Tuning a minibinder against a Brevundimonas DUF5076 protein

The starting design is a 94-residue minibinder that lays its third strand alongside a strand of its target, a DUF5076 domain-containing protein from Brevundimonas. All structures and binding outcomes here are computed predictions, not laboratory measurements.

Target: MSHPYALPEPDGIATAATDGSVLELTRVWIGPNGPSILCRPAYEDPRAMGEMLAELCWHFAHAYEQRGGVTHRDALEALKAGWSQGQANGEAAALKRAAQ

Starting design: LRVTKKEDSVAVALTPEDKEELKRIARGIIATSKDSRVRFQARVMAGVASEADEVELYEDGDYYVFILKYPAPVGNGGLVFDIPKSNPALRVLQ

Here is the predicted structure of the unmutated complex.
């Protein structure tokens, strides 16, 4: 039984190829104890994955613009600031784990 | 390491012995697979096995699915690997 707040599959996924060329890359959930994230590392080139993540950010910036009160550019800059903080958090956690 | 059906899968704590078995399996996949995507997954799996606290391991069609779970900066994280059952390194699970 799937969770009531799970996103549906995008159009066309149910009939897409099953030979490994069409893959779900990640699931991201927010929750009271922080996010729960699963990743399938399908791109060998991290630049290719980076381009995908940037397109994802474009979609969220679009949503914030459609909500009103911010331009797409302002929303994207806020997302970039959040990215920088997230990268800093990841670096800190990795350094802490290595020191243990 | 124990394989379950997909519907019965649950995260299980990794012992040091399980981590070494995961690394052996991953090295075997790297040595035997002719598919570069499968070898890439195995290299990542070998690397994360030392860090991981828990694993889910289940069969799904022609694949074994490994989900290696580890602490994240906030919350939790996991990496998912899909390895063909046909790979010789996976015979130990059968």
């Amino acid at each position: 039984m799937s969770h009531p707040y799970a996103l549906p599959e995008p159009d066309g996924i149910a009939t897409a190829a099953t030979d490994g060329s069409v893959l779900e890359l990640t699931r991201v959930w927010i929750g009271p104890n922080g996010p729960s994230i699963l990743c399938r590392p399908a791109y060998e080139d991290p630049r290719a994955m980076g381009e995908m993540l940037a397109e994802l950010c474009w979609h969220f910036a679009h949503a914030y613009e459609q909500r009103g009160g911010v331009t797409h550019r302002d929303a994207l800059e806020a997302l970039k600031a959040g990215w920088s903080q997230g990268q800093a958090n990841g670096e800190a956690a990795a350094l802490k784990r290595a020191a243990q | 390491l124990r394989v379950t059906k997909k519907e019965d899968s649950v995260a299980v704590a990794l012992t040091p012995e399980d981590k070494e078995e995961l690394k052996r399996i991953a090295r075997g996949i790297i040595a035997t697979s002719k598919d570069s995507r499968v070898r890439f997954q195995a290299r990542v799996m070998a690397g994360v096995a030392s860090e991981a606290d828990e694993v889910e391991l289940y069969e799904d069609g022609d694949y074994y699915v490994f989900i290696l779970k580890y602490p994240a900066p906030v919350g939790n994280g996991g990496l998912v690997f899909d390895i063909p059952k046909s790979n010789p390194a996976l015979r130990v699970l059968q």

Binder residues N76, G78 and V80 form backbone hydrogen bonds with target P35, I37 and C39. At one end of this pairing, the binder's F40 rests against target P41, Y43 and E44. At the other, the binder's P73 and E51 meet a target helix. Each swap below is made in the binder, and each mutant is built on and compared with the current lead, initially the starting design.

1. Q: Consider I67V/P71R/G77E, at strand positions that only graze target L38, R97 and I37, respectively. Does it raise, lower, or preserve predicted binding? A: Lowers it sharply. The mutant cannot be placed reliably on the target. A glutamate may crowd the paired strands where a glycine fits, but no swap can be singled out.

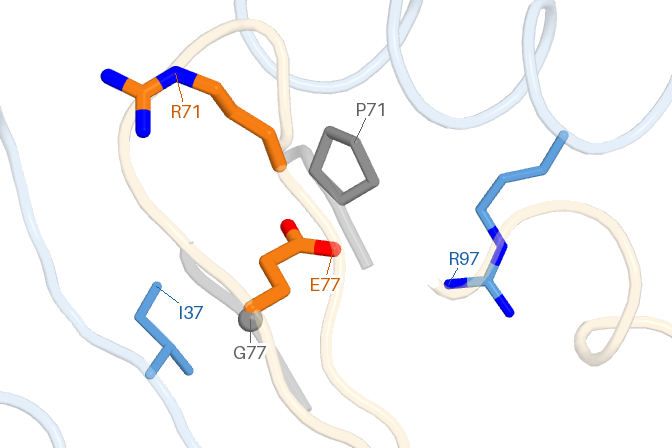
P71R and G77E beside target I37 and R97, with old side chains in gray, new ones in orange and target residues in blue. Throughout, dashed lines are the polar contacts of just the one model drawn; only those that persist from model to model count as bonds in the text.

2. Q: The binder's loop residue V74 leans on target P35. Does V74R raise predicted binding? A: It does, and this mutant becomes the current lead. Arginine keeps the P35 contact, while binder E51 now also packs against target R97. A longer, more flexible side chain may suit this loop.

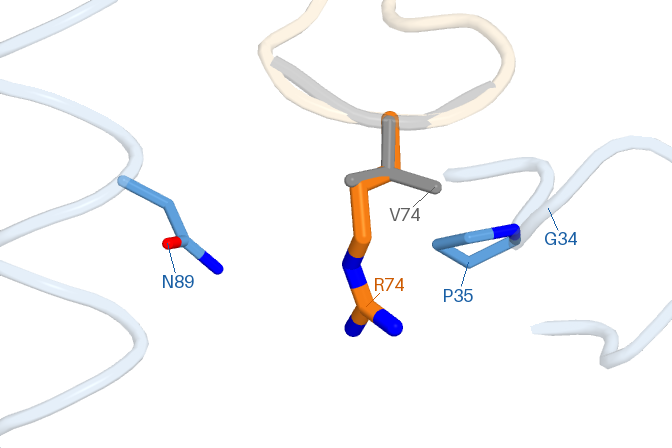
V74R with target G34, P35 and N89.

3. Q: R74M replaces the arginine resting on target P35. Is predicted binding stronger or weaker? A: Neither; about equal, so R74 stays. Methionine also touches P35, which suggests that length and flexibility matter more here than charge.

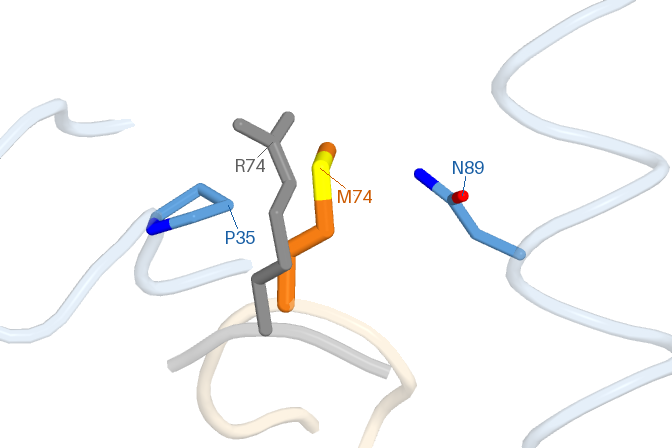
R74M with target P35 and N89.

4. Q: Consider F40I/I67V/D82N. F40 lies against target P41, Y43 and E44, I67 grazes target L38, and D82 forms a salt bridge with target R40. Does predicted binding rise, fall, or hold? A: It falls. I40 retains only the E44 contact, V67 still grazes L38, and N82 offers R40 a hydrogen bond. Binder V44 gains contact with target P41, while E51 stops packing against target R97. Losing the ring, the charge pair, or both could be responsible.

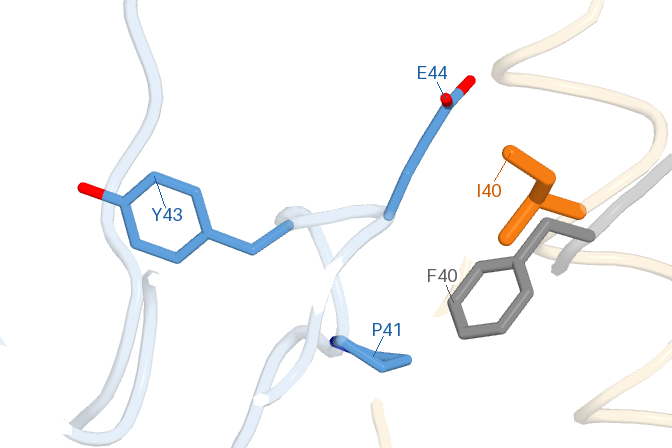
F40I with target P41, Y43 and E44.

5. Q: R74 touches target P35, N76 pairs its backbone with target P35 and I37, and G77 brushes target I37. Say whether R74V/N76F/G77F raises predicted binding. A: It doesn't; it lowers it greatly. No dependable bound arrangement emerges. Valine is already the poorer choice at 74, and two adjacent rings may also obstruct strand pairing.

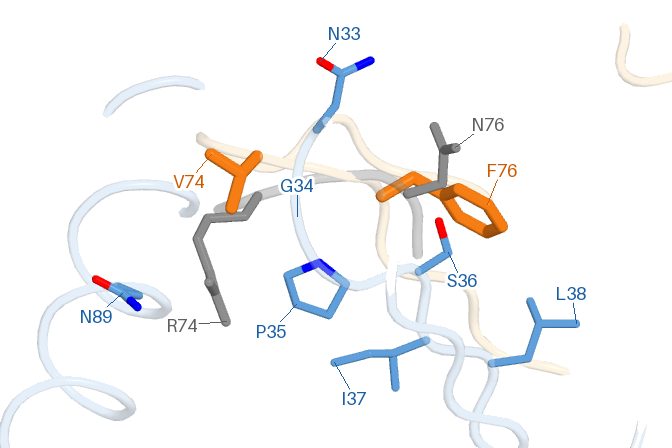
N76F and R74V with target N33 through L38 and N89.

6. Q: P73F/N76L/L79K changes the proline lying on target N89, G90 and A93, the asparagine paired with target P35 and I37, and the leucine against target C39. Is predicted binding stronger or weaker? A: Much weaker. The binder's placement is too uncertain to read contacts from. Disturbing the helix contact and the pairing strand together is a plausible cause.

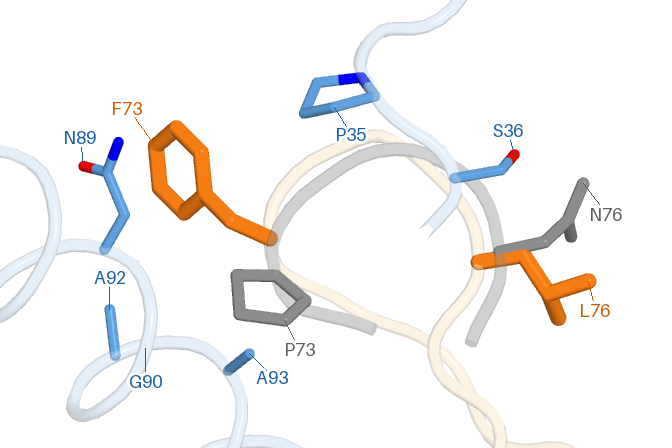
P73F and N76L with target P35, S36, N89, G90, A92 and A93.

7. Q: Consider L79F, at the third-strand leucine that touches target C39. Does it raise, lower, or preserve predicted binding? A: Lowers it. The ring reaches target C39 and P41, and binder V44 also meets P41, but E51 loses its packing against target R97. The added bulk may shift how the binder sits.

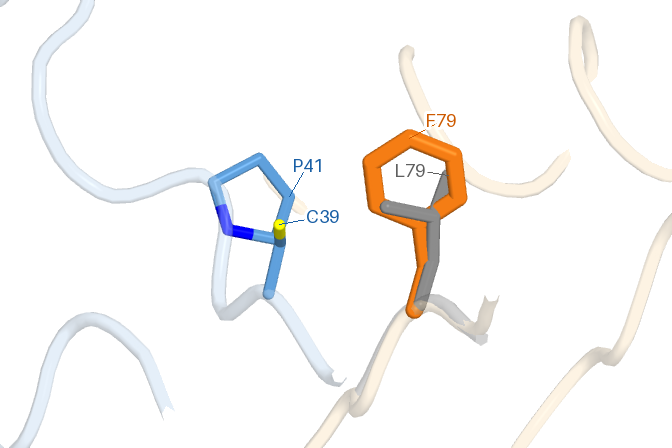
L79F with target C39 and P41.

8. Q: R74Y puts a ring where arginine meets target P35. Does it raise predicted binding? A: It doesn't; it lowers it. Tyrosine keeps P35, adds target G86 and N89, and hydrogen bonds to N89, yet E51 no longer packs against target R97. A rigid ring may fit less easily than arginine or methionine, despite touching more.

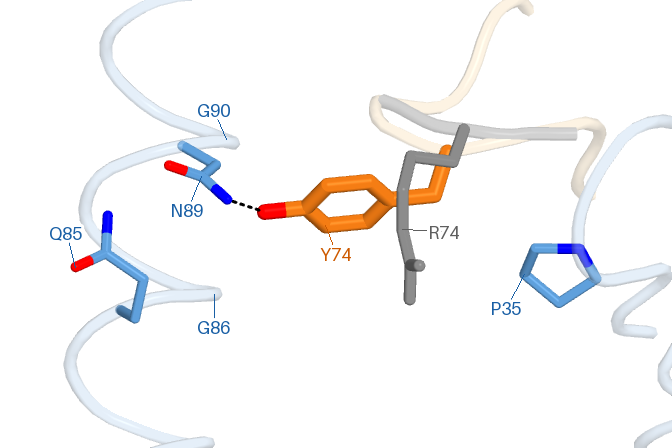
R74Y with target P35, Q85, G86, N89 and G90.

9. Q: G75N adds a side chain to a loop glycine that skims target N33, G34 and P35. Pick the word for its predicted binding: stronger or weaker? A: Weaker, by a wide margin. N75 hydrogen bonds to target S36, but N76 loses its backbone bond to target P35, P73 leaves target G90, and E51 loses its packing on target R97. The loop probably needs glycine's small size or backbone freedom.

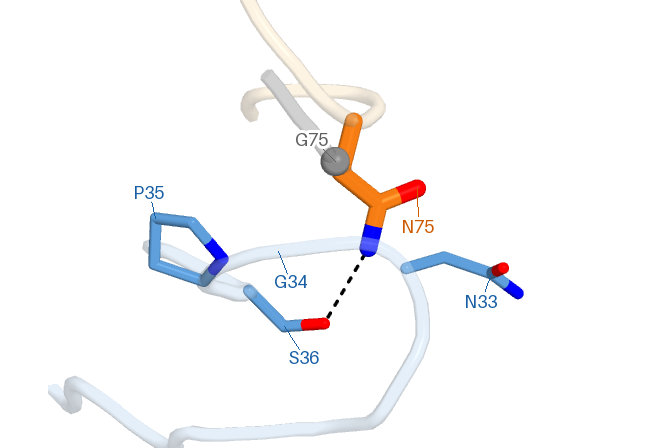
G75N with target N33, G34, P35 and S36.

10. Q: Consider I67M, at a second-strand residue that just reaches target L38. Does predicted binding rise, fall, or hold? A: It falls. Methionine sits more fully against L38, so the contacts don't explain the result. Isoleucine's branched side chain may support the binder's own sheet better.

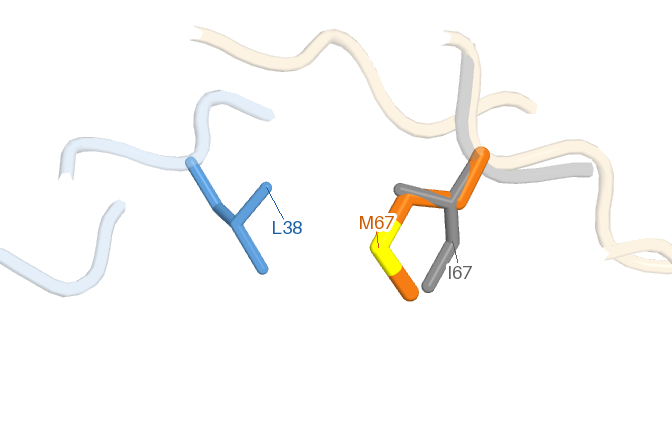
I67M with target L38.

11. Q: P73 nestles against N89, G90 and A93 of the target helix. Say whether P73L raises predicted binding. A: It doesn't; it lowers it steeply. Leucine holds only N89, and E51 stops packing against target R97. Proline's compact ring likely both shapes the loop and fits the shallow surface around G90.

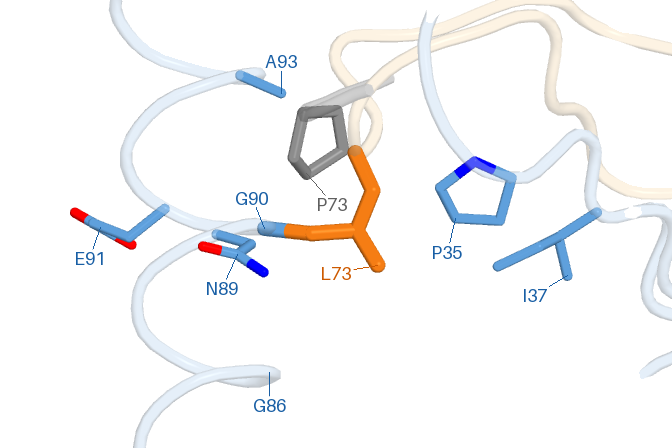
P73L with target P35, I37, G86, N89, G90, E91 and A93.

12. Q: V80Y enlarges a third-strand residue that touches target L38 and bonds through its backbone to target C39. Is predicted binding stronger or weaker? A: Stronger, and the current lead now carries V74R/V80Y. Tyrosine keeps both interactions and extends to target R40. Binder V44 gains target P41, while L79 lets go of target C39. The ring probably helps by spanning L38 and R40, neighbors on one face of the target strand.

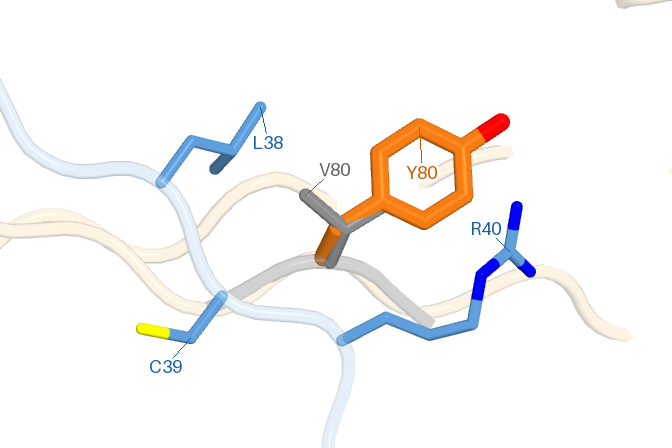
V80Y with target L38, C39 and R40.

13. Q: Consider F40H/S50D/E51F, all in the binder's second helix. F40 covers target P41, Y43 and E44, S50 has no lasting contact, and E51 meets target R97 through packing and a salt bridge. Does this raise, lower, or preserve predicted binding? A: Raises it, and all three swaps join the current lead. H40 hydrogen bonds to the backbone of target P41 and Y43 while resting on Y43 and E44. F51 lies against target R97 and bonds to it through its own backbone, and D50 grazes it. Binder D53 now forms a salt bridge with R97, and binder S36 hydrogen bonds to target E44. Either cluster could supply the gain.

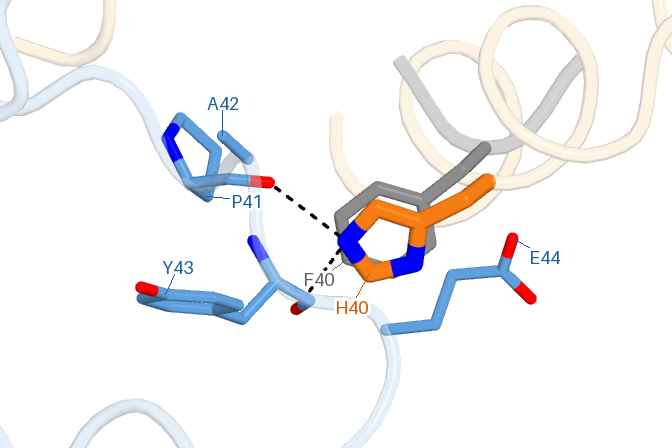
F40H with target P41, A42, Y43 and E44.

14. Q: P73N puts a polar side chain where proline meets target N89, G90 and A93. Does it raise predicted binding? A: It doesn't; it lowers it severely. Asparagine finds no stable partner, F51 parts from target R97, and binder S36 loses target E44. Such distant losses suggest that proline helps position the whole binder.

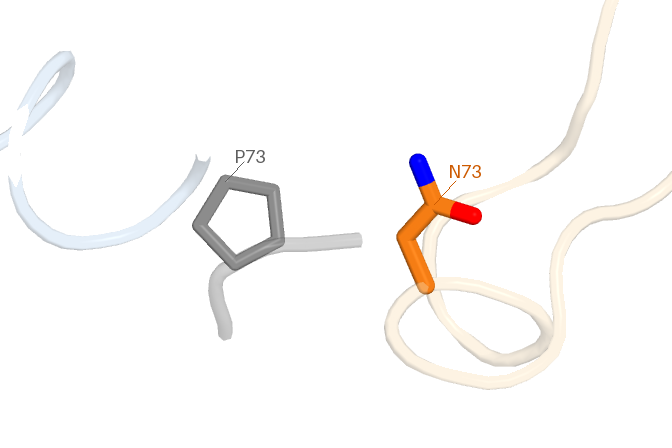
P73N, with the old binder overlaid on the new pose and no target residues drawn.

15. Q: D50E/F51Y/P73S alters D50, which grazes target R97, F51, which rests on and bonds to it, and P73, against target N89, G90 and A93. Is predicted binding stronger or weaker? A: Far weaker. None of the new residues stays in touch with the target. The other swaps at 73 make P73S the likeliest cause, though it is not isolated here.

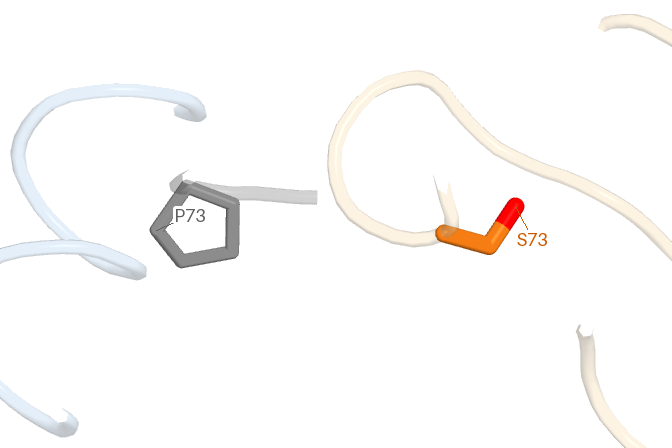
P73S, with the old binder overlaid on the new pose and no target residues drawn.

16. Q: Consider H40F/F51E/Y80V, which restores starting residues. H40 engages target P41, Y43 and E44, F51 holds target R97, and Y80 spans target L38 to R40. Does predicted binding rise, fall, or hold? A: It falls a long way. The original contacts return, including L79 on target C39, but the histidine's hydrogen bonds and the ring contacts with target R97 and R40 vanish. Binder S36 and D53 also lose target E44 and R97. The cost is probably shared among the swaps.

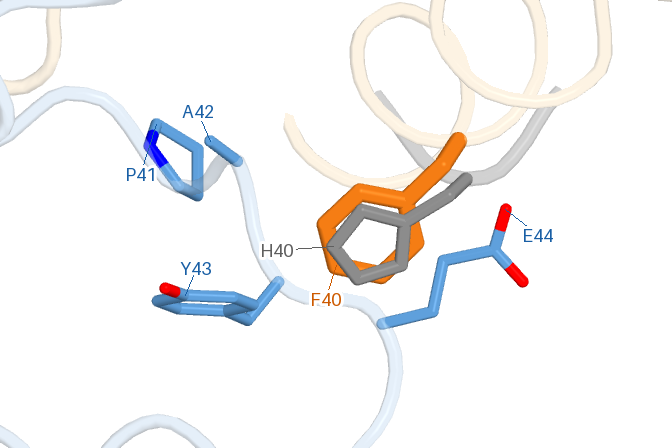
H40F with target P41, A42, Y43 and E44.

17. Q: Y80 covers target L38 and R40 and pairs its backbone with target C39. Say whether Y80A raises predicted binding. A: It doesn't; it lowers it greatly. Alanine keeps L38 and the backbone bond but cannot reach R40, and binder R37 loses its hydrogen bond to the backbone of target G20. Since valine also trails tyrosine, reach appears to matter here.

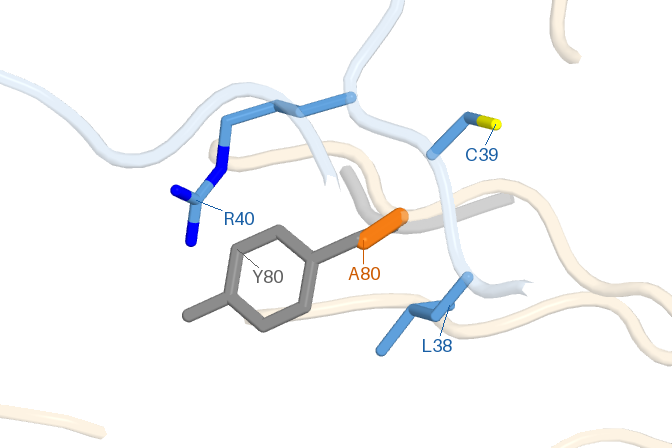
Y80A with target L38, C39 and R40.

The best design overall is mutant 13, which carries F40H/S50D/E51F/V74R/V80Y. It is predicted to bind far better than the starting design, and its interface is modelled with confidence.

Final design: LRVTKKEDSVAVALTPEDKEELKRIARGIIATSKDSRVRHQARVMAGVADFADEVELYEDGDYYVFILKYPAPRGNGGLYFDIPKSNPALRVLQ

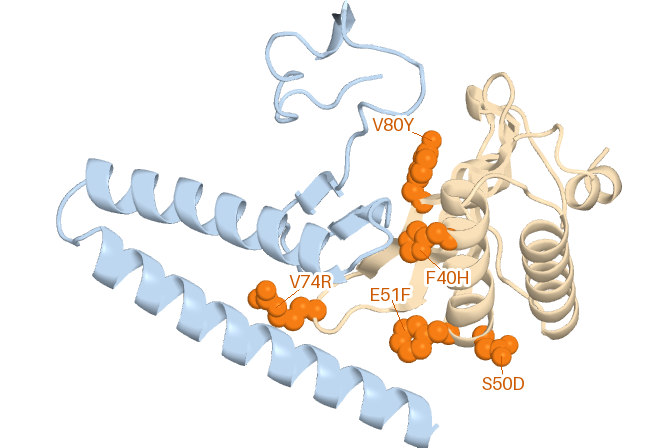
The whole final complex, with the target in pale blue, the binder in pale orange and side chains that differ from the start as orange spheres.

The predictions favor a binder that pairs with the target's strand through the backbones of positions 76, 78 and 80, and approaches it by a loop with proline at 73, a long flexible residue at 74 and glycine at 75. They favor tyrosine at 80, across target L38 and R40, with F81 on target P41 and acidic D82 beside target R40. Histidine at 40, aspartate at 50 and phenylalanine at 51 are favored as a set, bringing hydrogen bonds to the target's P41 to E44 loop and a ring against target R97.

They argue against replacing P73 or G75, shrinking position 80, or putting tyrosine at 74, phenylalanine at 79 or methionine at 67. Bulky residues at 76 and 77 also look risky, though they appear only alongside other swaps. Added contacts alone do not promise better predicted binding, especially when the binder's hold on the target helix loosens in exchange.